The binder, a nanobody, covers a patch of its target made mostly of two helices and the loops beside them. Small alanines and a few larger greasy side chains form shallow hydrophobic ground, and acidic residues sit around and between them. The target is a YciI family protein from an unclassified Frankia.

Every structure here was modelled, and the verdicts on binding come from computed predictions about the interface, not from measured affinities. "The template" means the best design so far, and each swap was made on it. Both chains are numbered sequentially from their first residue.

Target sequence: MADLNRYELVVLRQGRPHPARGEDADYDRRQVEHLQYLESLRAGGSLVLYGGSDEPDTALRAALLFRTGSLDEARAAAEADPLVQAGYLAIEVVPFVSGFRAPERSLRSVDQ

Starting binder sequence: QVQLQESGGGLVQAGGSLRLSCAKSGRPIKLSSMGWFRQAPGKEREFVAAILLKSDITNYADSVKGRFTILRDKGMNTAYLQMNSLEPEDTAVYYCAASRKPSFRPEDFDFWGQGTQVTVSS

The predicted pose of the binder on its target:
């Protein structure tokens, strides 16, 4: 009887060098397709959360939290990403178990 | 001994549509992916589309995006490839394939049908 939620965490890291935005039509198209793909996974229920770093020099570009029930499913889903397919992003897949989430309003709850 | 059998191939004019079907039969092995590949004369077999059977996540070759749609029967006995806006370059033998693991990689597909010819005339 585990009360912890189980997920599949996919880390998207920078892969091969990419062109600057606006300099390559294929890369620019894949950027759009990438975001559309992630939104489709979220809308379909497989992807719980996605986000990324806005730091220009970090190797970690994004984190995707899947709820597919299988590391192999999450890996396959991440591998279908247009930027991963083109080699601009590389993936690492790990099991992820959610722990206690700190209440955002715990101090406000005490005031009540 | 999973058996895959394609149907629905044939001759069609450019701009036309065809729907291919793939029926699974034989031993009740759990499959995790189904897909379609094609081989034109003198060319290597290439990936067309696949679907992950648990999540229904799909992947398509760039050359068919927006024109082809992979679908499957929720009973997991039949997969389909709807092919619209067909071009002469789509002429090939189309193969249904399946894998025991979730994957879009061609090397992970273990089960193959005999193929069905699709010919698109100008």

In the starting model, the binder's CDR2 did much of the work. Leu52 packed on target Glu73 and Ala76, and Ile57 on Tyr37, Leu41 and Ala77. Asn59 lay against Ala80. The Lys54 side chain hydrogen-bonded to the backbone of Thr68 and also packed on Glu73, while Ser55 hydrogen-bonded to Glu73. In CDR3, Pro102 packed on Asp72 and Glu73, Phe104 on Ala76 and Ala80, and Arg105 formed a salt bridge with Glu79. Framework residue Asp62 paired with Arg30.

## Variant 1: Leu52→Val with Pro102→Val

Leu52→Val with Pro102→Val was a large predicted loss for binding, so the template stayed as it was. In the template, CDR2 Leu52 packed on target Glu73 and Ala76, and CDR3 Pro102 on Asp72 and Glu73. The model settled on no dependable placement for either valine. Both replacements are hydrophobic, so greasiness alone was probably not enough here, but the pair cannot say which swap cost more.

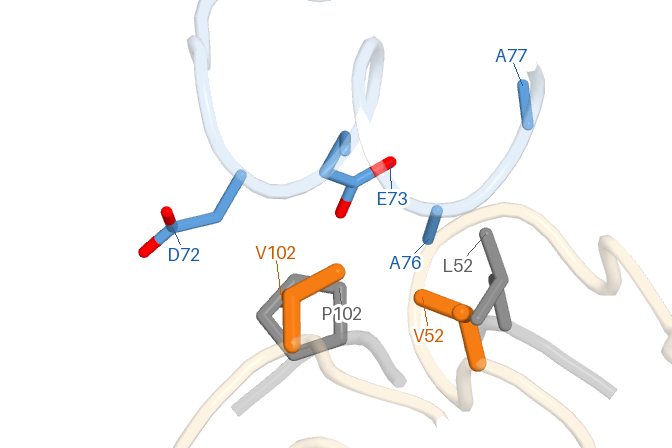
Leu52→Val and Pro102→Val beside target Asp72, Glu73, Ala76 and Ala77, with the old side chains in gray, the new ones in orange and the target in blue. These views use one predicted model apiece and draw its polar contacts as dashes; the text goes by what most predictions agree on, which may be fewer bonds.

## Variant 2: Asn59→Thr with Pro102→Gln

Asn59→Thr with Pro102→Gln was evaluated for its effect on binding, and the predicted call was strongly unfavorable; the template was kept. Asn59, near the end of CDR2, had packed on target Ala80, and Pro102 on Asp72 and Glu73. Neither new residue had a pose reliable enough to read contacts from. Glutamine is flexible where proline is rigid, which may have hurt, though the threonine could share the blame.

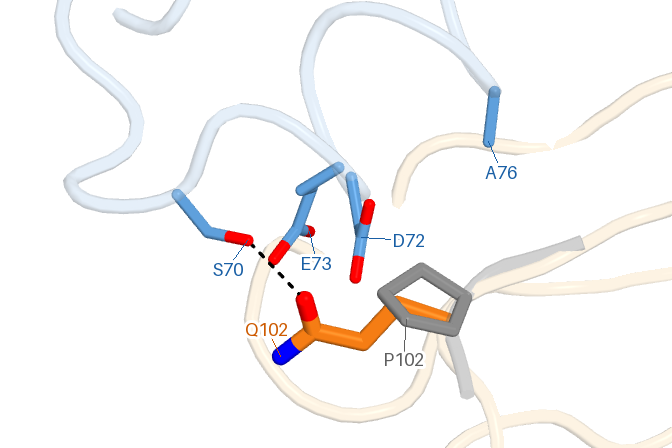
Pro102→Gln beside target Ser70, Asp72, Glu73 and Ala76.

## Variant 3: Pro102→His

Per the model, binding after Pro102→His, relative to the template, moved downward, and the swap was dropped. This variant tested the CDR3 position alone. The proline's packing on target Asp72 and Glu73 gave way to a histidine that the model could not place with confidence. A likely reason is the loss of proline's compact, rigid ring, which would also fit the two earlier variants at this position.

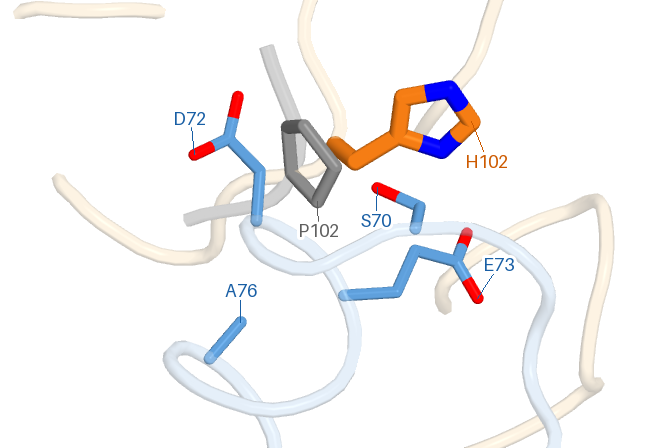
Pro102→His beside target Ser70, Asp72, Glu73 and Ala76.

## Variant 4: Ile57→Leu with Arg105→Tyr

Ile57→Leu with Arg105→Tyr, within the binding region, strongly disfavored binding in the prediction, and the template was unchanged. CDR2 Ile57 had packed on target Tyr37, Leu41 and Ala77, and CDR3 Arg105 had made a salt bridge with Glu79. The modelled positions of both new side chains were uncertain. Tyrosine carries no positive charge to offer Glu79, a plausible cost, but the leucine's share is unknown.

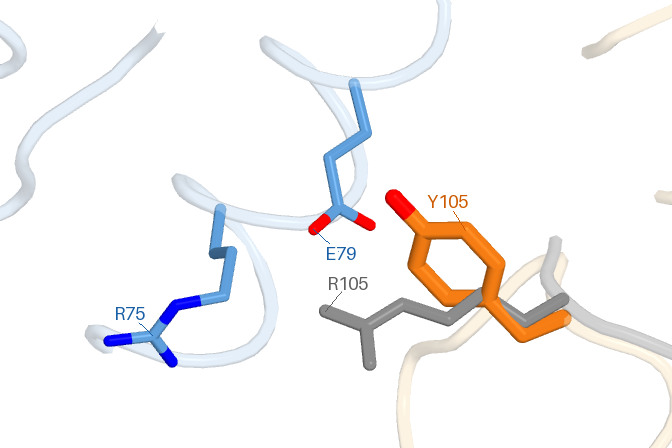
Arg105→Tyr, laid onto the earlier design's pose, beside target Arg75 and Glu79.

## Variant 5: Leu52→Ala

Leu52→Ala was a large predicted loss for binding, and leucine was retained. With no second swap, this variant isolated the CDR2 position. Leucine had packed on target Glu73 and Ala76; the alanine had no trustworthy pose. The simplest inference is size: alanine is too short to cover the surface that leucine covered.

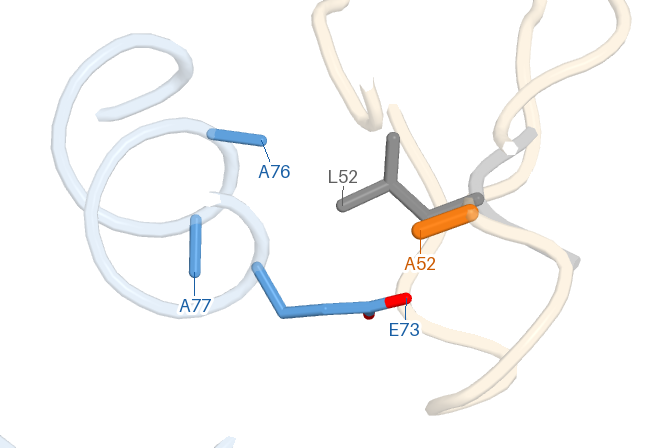
Leu52→Ala beside target Glu73, Ala76 and Ala77.

## Variant 6: Arg105→Trp

Arg105→Trp was evaluated on its own for its effect on binding, and the predicted call was strongly unfavorable; arginine stayed. In the template, this CDR3 residue formed a salt bridge with target Glu79. Tryptophan is large and aromatic but uncharged, so it could not replace that pairing, which probably explains at least part of the drop. Its own pose was too uncertain to describe.

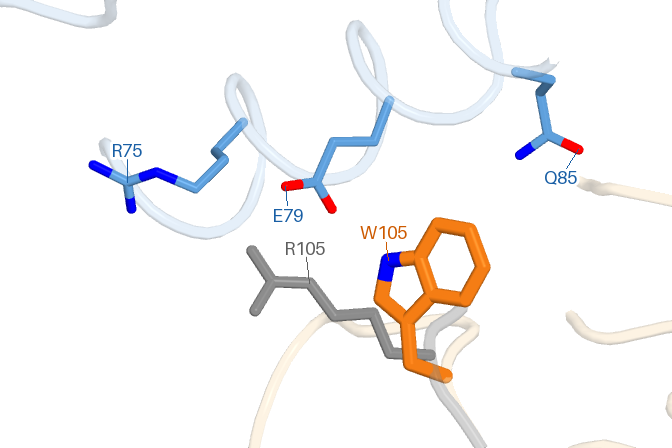
Arg105→Trp, laid onto the earlier design's pose, beside target Arg75, Glu79 and Gln85.

## Variant 7: Ser33→Thr

Per the model, binding after Ser33→Thr, relative to the template, moved upward, so Thr33 was carried forward. Ser33 lies in CDR1 and had no lasting contact with the target; neither did the threonine. The swap adds one methyl group and keeps the hydroxyl. Any benefit would have to be indirect, perhaps through the binder's own packing, and the contacts do not show how.

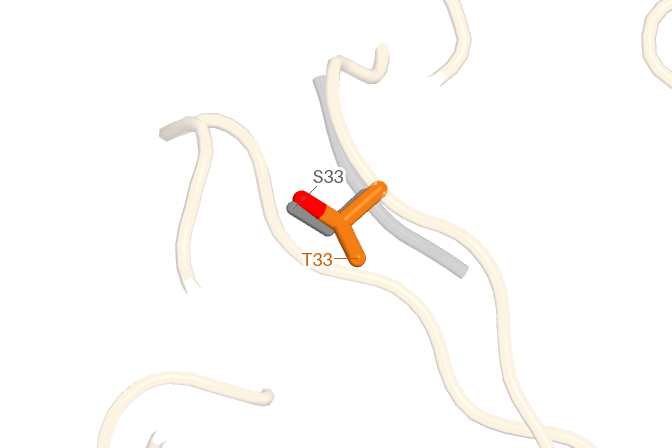
Ser33→Thr in CDR1, with no target residue close enough to be drawn.

## Variant 8: Leu52→Tyr with Arg105→Ile

Leu52→Tyr with Arg105→Ile, within the binding region, strongly disfavored binding in the prediction, and the template, now with Thr33, was kept. Leu52 still packed on target Glu73 and Ala76, and Arg105 still paired with Glu79. Neither replacement was placed with confidence. Tyrosine is bulkier than leucine and isoleucine has no charge for Glu79; either could have hurt, and the variant does not separate them.

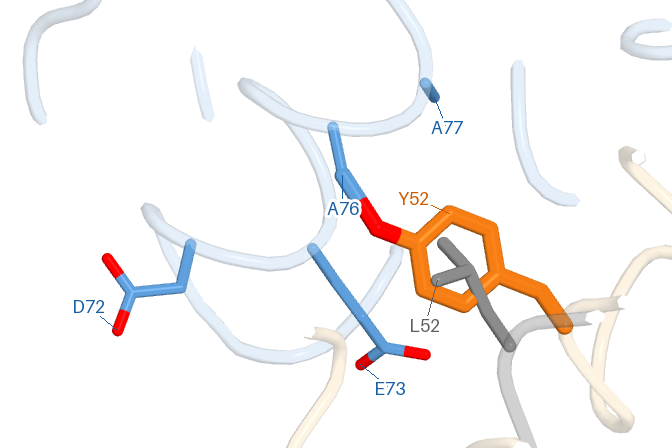
Leu52→Tyr beside target Asp72, Glu73, Ala76 and Ala77.

## Variant 9: Asp56→Gly with Asn59→Val

Asp56→Gly with Asn59→Val was a predicted gain for binding, and both swaps joined the template. Both lie in CDR2. Asp56 had no steady contact with the target, and neither did the glycine. Asn59 had packed on target Ala80 and hydrogen-bonded to Gln85; Val59 touched Tyr37 and Ala80 only lightly.

The neighbors shifted more. The Lys54 side chain now hydrogen-bonded to the backbone of Gly69 instead of Thr68. Ser55 packed on Thr68 and added a hydrogen bond from its own backbone to Glu73. Two salt bridges disappeared, Asp62 with Arg30 and Lys65 with Glu33. The stronger hold by Ser55 may have outweighed those losses, but neither swap can be credited alone.

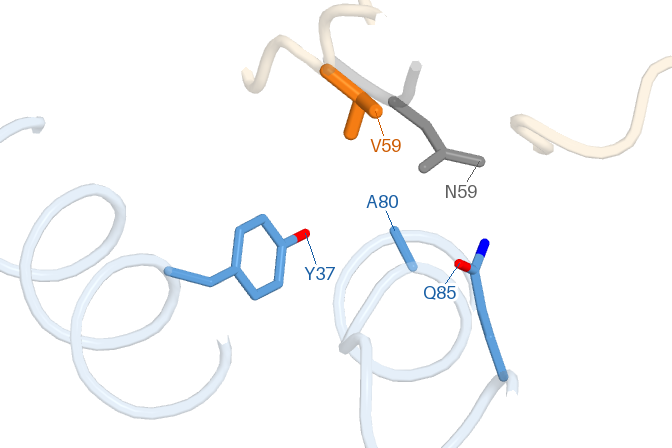
Asn59→Val beside target Tyr37, Ala80 and Gln85.

## Variant 10: Leu52→Ile with Val59→Asn

Leu52→Ile with Val59→Asn was evaluated for its effect on binding, and the predicted call was unfavorable; Leu52 and Val59 stayed. Ile52 kept its packing on target Glu73 but lost Ala76. Asn59 regained Ala80 and the hydrogen bond to Gln85, and Asp62 paired with Arg30 again. Against that, Lys54 lost its bond to Gly69 and its packing on Glu73, Ser55 left Thr68, and Arg105 came near the like-charged Arg75. The restored polar contacts apparently did not make up for these losses.

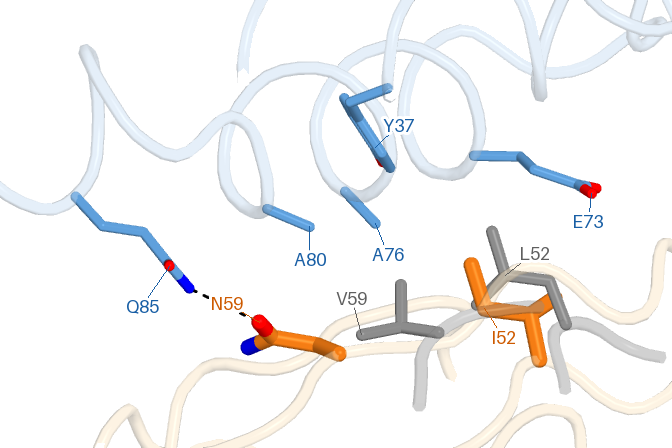
Leu52→Ile and Val59→Asn beside target Tyr37, Glu73, Ala76, Ala80 and Gln85.

## Variant 11: Ser55→Ala

Per the model, binding after Ser55→Ala, relative to the template, moved downward, and serine was kept. Ser55, in CDR2, had packed on target Thr68 and held Glu73 with two hydrogen bonds, one from its side chain and one from its backbone. Alanine kept the packing but lost both bonds. It has no hydroxyl, which accounts for the side-chain bond and probably for much of the drop.

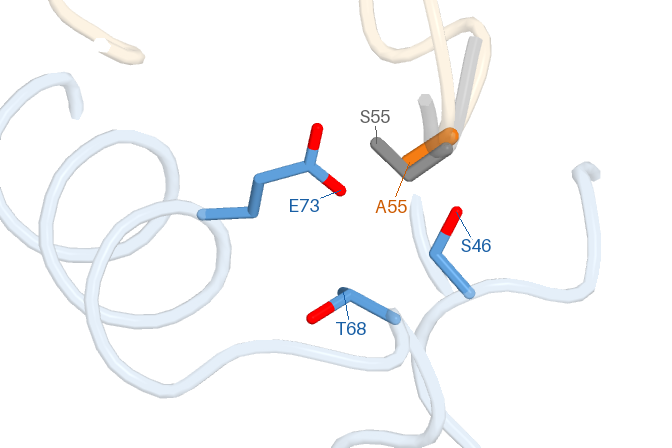
Ser55→Ala beside target Ser46, Thr68 and Glu73.

## Variant 12: Ser55→Ile with Pro102→Thr

Ser55→Ile with Pro102→Thr, within the binding region, strongly disfavored binding in the prediction, so the template stood. Ser55 had its contacts with target Thr68 and Glu73, and Pro102 packed on Asp72 and Glu73. Neither new side chain was positioned reliably. Isoleucine, like alanine, cannot hydrogen-bond to Glu73 through its side chain, which may be part of the cost; the threonine's part is not isolated.

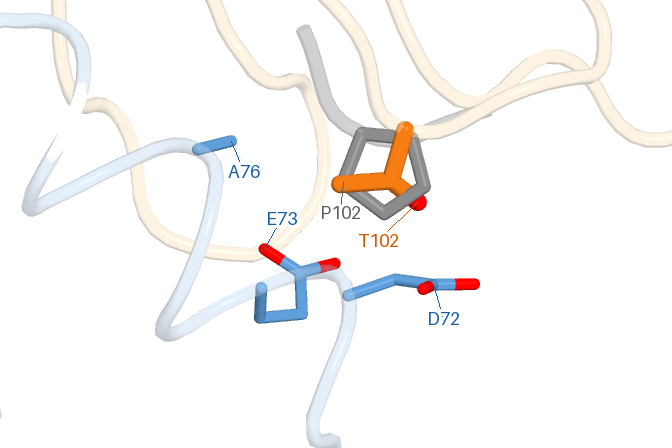
Pro102→Thr beside target Asp72, Glu73 and Ala76.

## Variant 13: Ile57→Val with Arg105→Asp

Ile57→Val with Arg105→Asp was a predicted loss for binding, and neither swap was kept. Ile57 now packed on target Leu41, Ser46 and Ala77; the shorter valine kept Leu41 and Ala77 but lost Ser46. Arg105 had only a slight contact with Glu79 in this template, and Asp105 had no steady one. Placing an acid near acidic Glu79 was probably unhelpful, though the two effects cannot be separated.

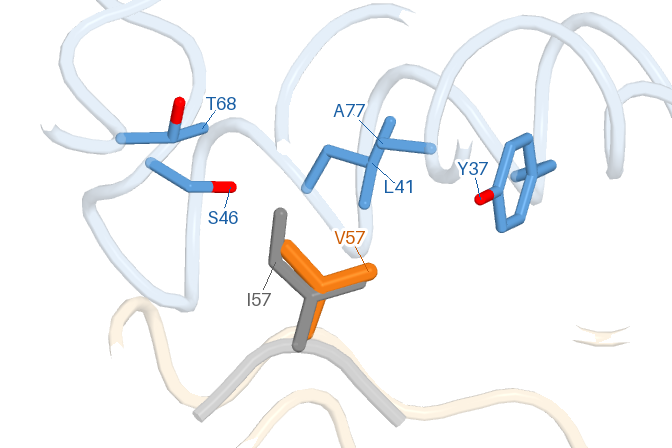
Ile57→Val beside target Tyr37, Leu41, Ser46, Thr68 and Ala77.

## Variant 14: Leu53→Arg

Leu53→Arg was evaluated for its effect on binding, and the predicted call was favorable; Arg53 entered the template. Leu53, in CDR2, had only grazed target Glu73, and the arginine did the same. Next to it, Leu52 lost its packing on Ala76 but kept Glu73. A positive charge near an acid is a reasonable explanation, but so light a contact supports it only weakly.

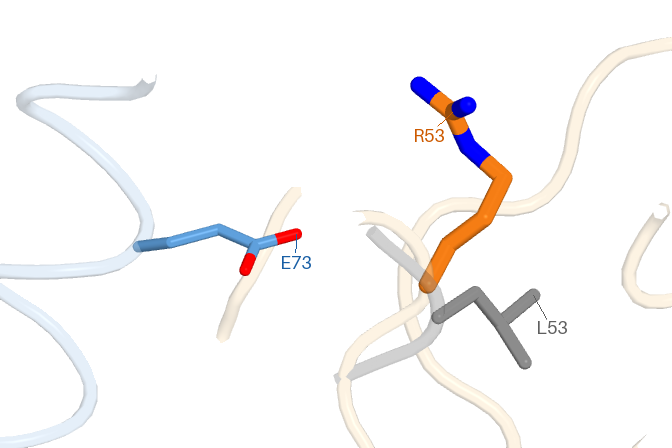
Leu53→Arg beside target Glu73.

## Variant 15: Ser99→Thr

Per the model, binding after Ser99→Thr, relative to the template, moved neither up nor down, and Ser99 was kept. This residue sits at the start of CDR3 and had no lasting contact with the target before or after the swap. A small change between similar side chains, away from the target, would be expected to matter little.

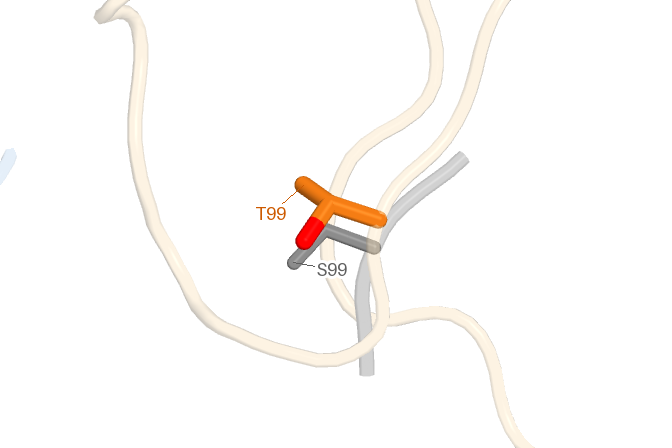
Ser99→Thr in CDR3, with no target residue close enough to be drawn.

## Variant 16: Leu52→Met

Leu52→Met, within the binding region, disfavored binding in the prediction, and leucine stayed. Both side chains packed on target Glu73, so the listed contacts do not explain the drop. Methionine is similar in size but more flexible, which may have made its packing less favorable.

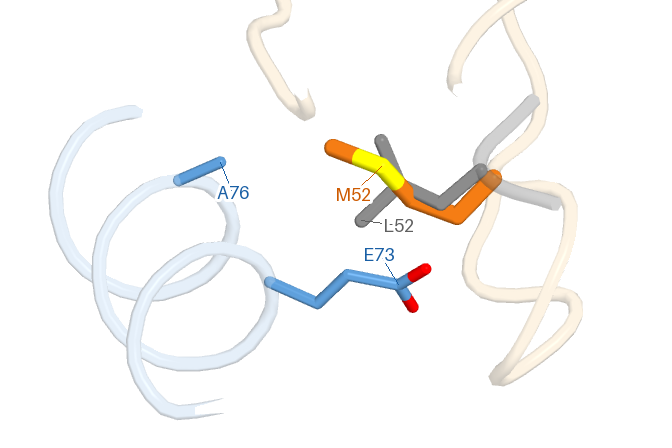
Leu52→Met beside target Glu73 and Ala76.

## The best design

The best design carried Thr33, Arg53, Gly56 and Val59, and its predicted binding was far better than the starting design's. The model was moderately confident in its interface.

Best binder sequence: QVQLQESGGGLVQAGGSLRLSCAKSGRPIKLSTMGWFRQAPGKEREFVAAILRKSGITVYADSVKGRFTILRDKGMNTAYLQMNSLEPEDTAVYYCAASRKPSFRPEDFDFWGQGTQVTVSS

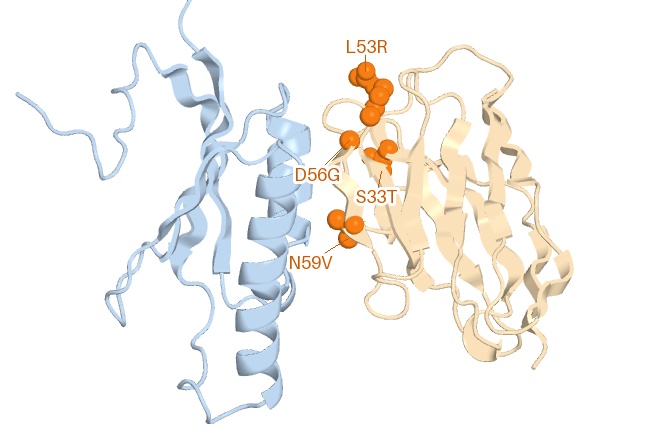
The whole complex, with the target in pale blue, the binder in pale orange and the side chains that differ from the start as orange spheres.

## What this target wants from a binder

The predictions favor a CDR2 that combines greasy and polar contacts. Position 52 wants leucine: valine, alanine, tyrosine, isoleucine and methionine all fell short, though only alanine and methionine were tested alone. Position 57 seems to suit isoleucine, packed on target Leu41, Ser46 and Ala77, but its alternatives were only tried alongside changes at Arg105. Serine at 55 is favored for its hydrogen bonds to Glu73, and Lys54 reaches the backbone of Gly69.

In CDR3, the predictions favor proline at 102, against Asp72 and Glu73. Histidine failed there alone, and valine, glutamine and threonine failed in pairs. Phe104, never varied, packs on Ala76. Arginine at 105 is the safer choice near Glu79, although its contact weakened as the design changed.

Position 59 is less settled. Valine did well together with Gly56, while the return to asparagine was tested only with Ile52. Arginine at 53 and threonine at 33 were favored individually, but for reasons the contacts leave largely open.

With Glu33, Asp72, Glu73 and Glu79 on this surface, added negative charge looks risky. The best model still leaves Asp62 close to the like-charged Glu33, a weak point that no variant tested.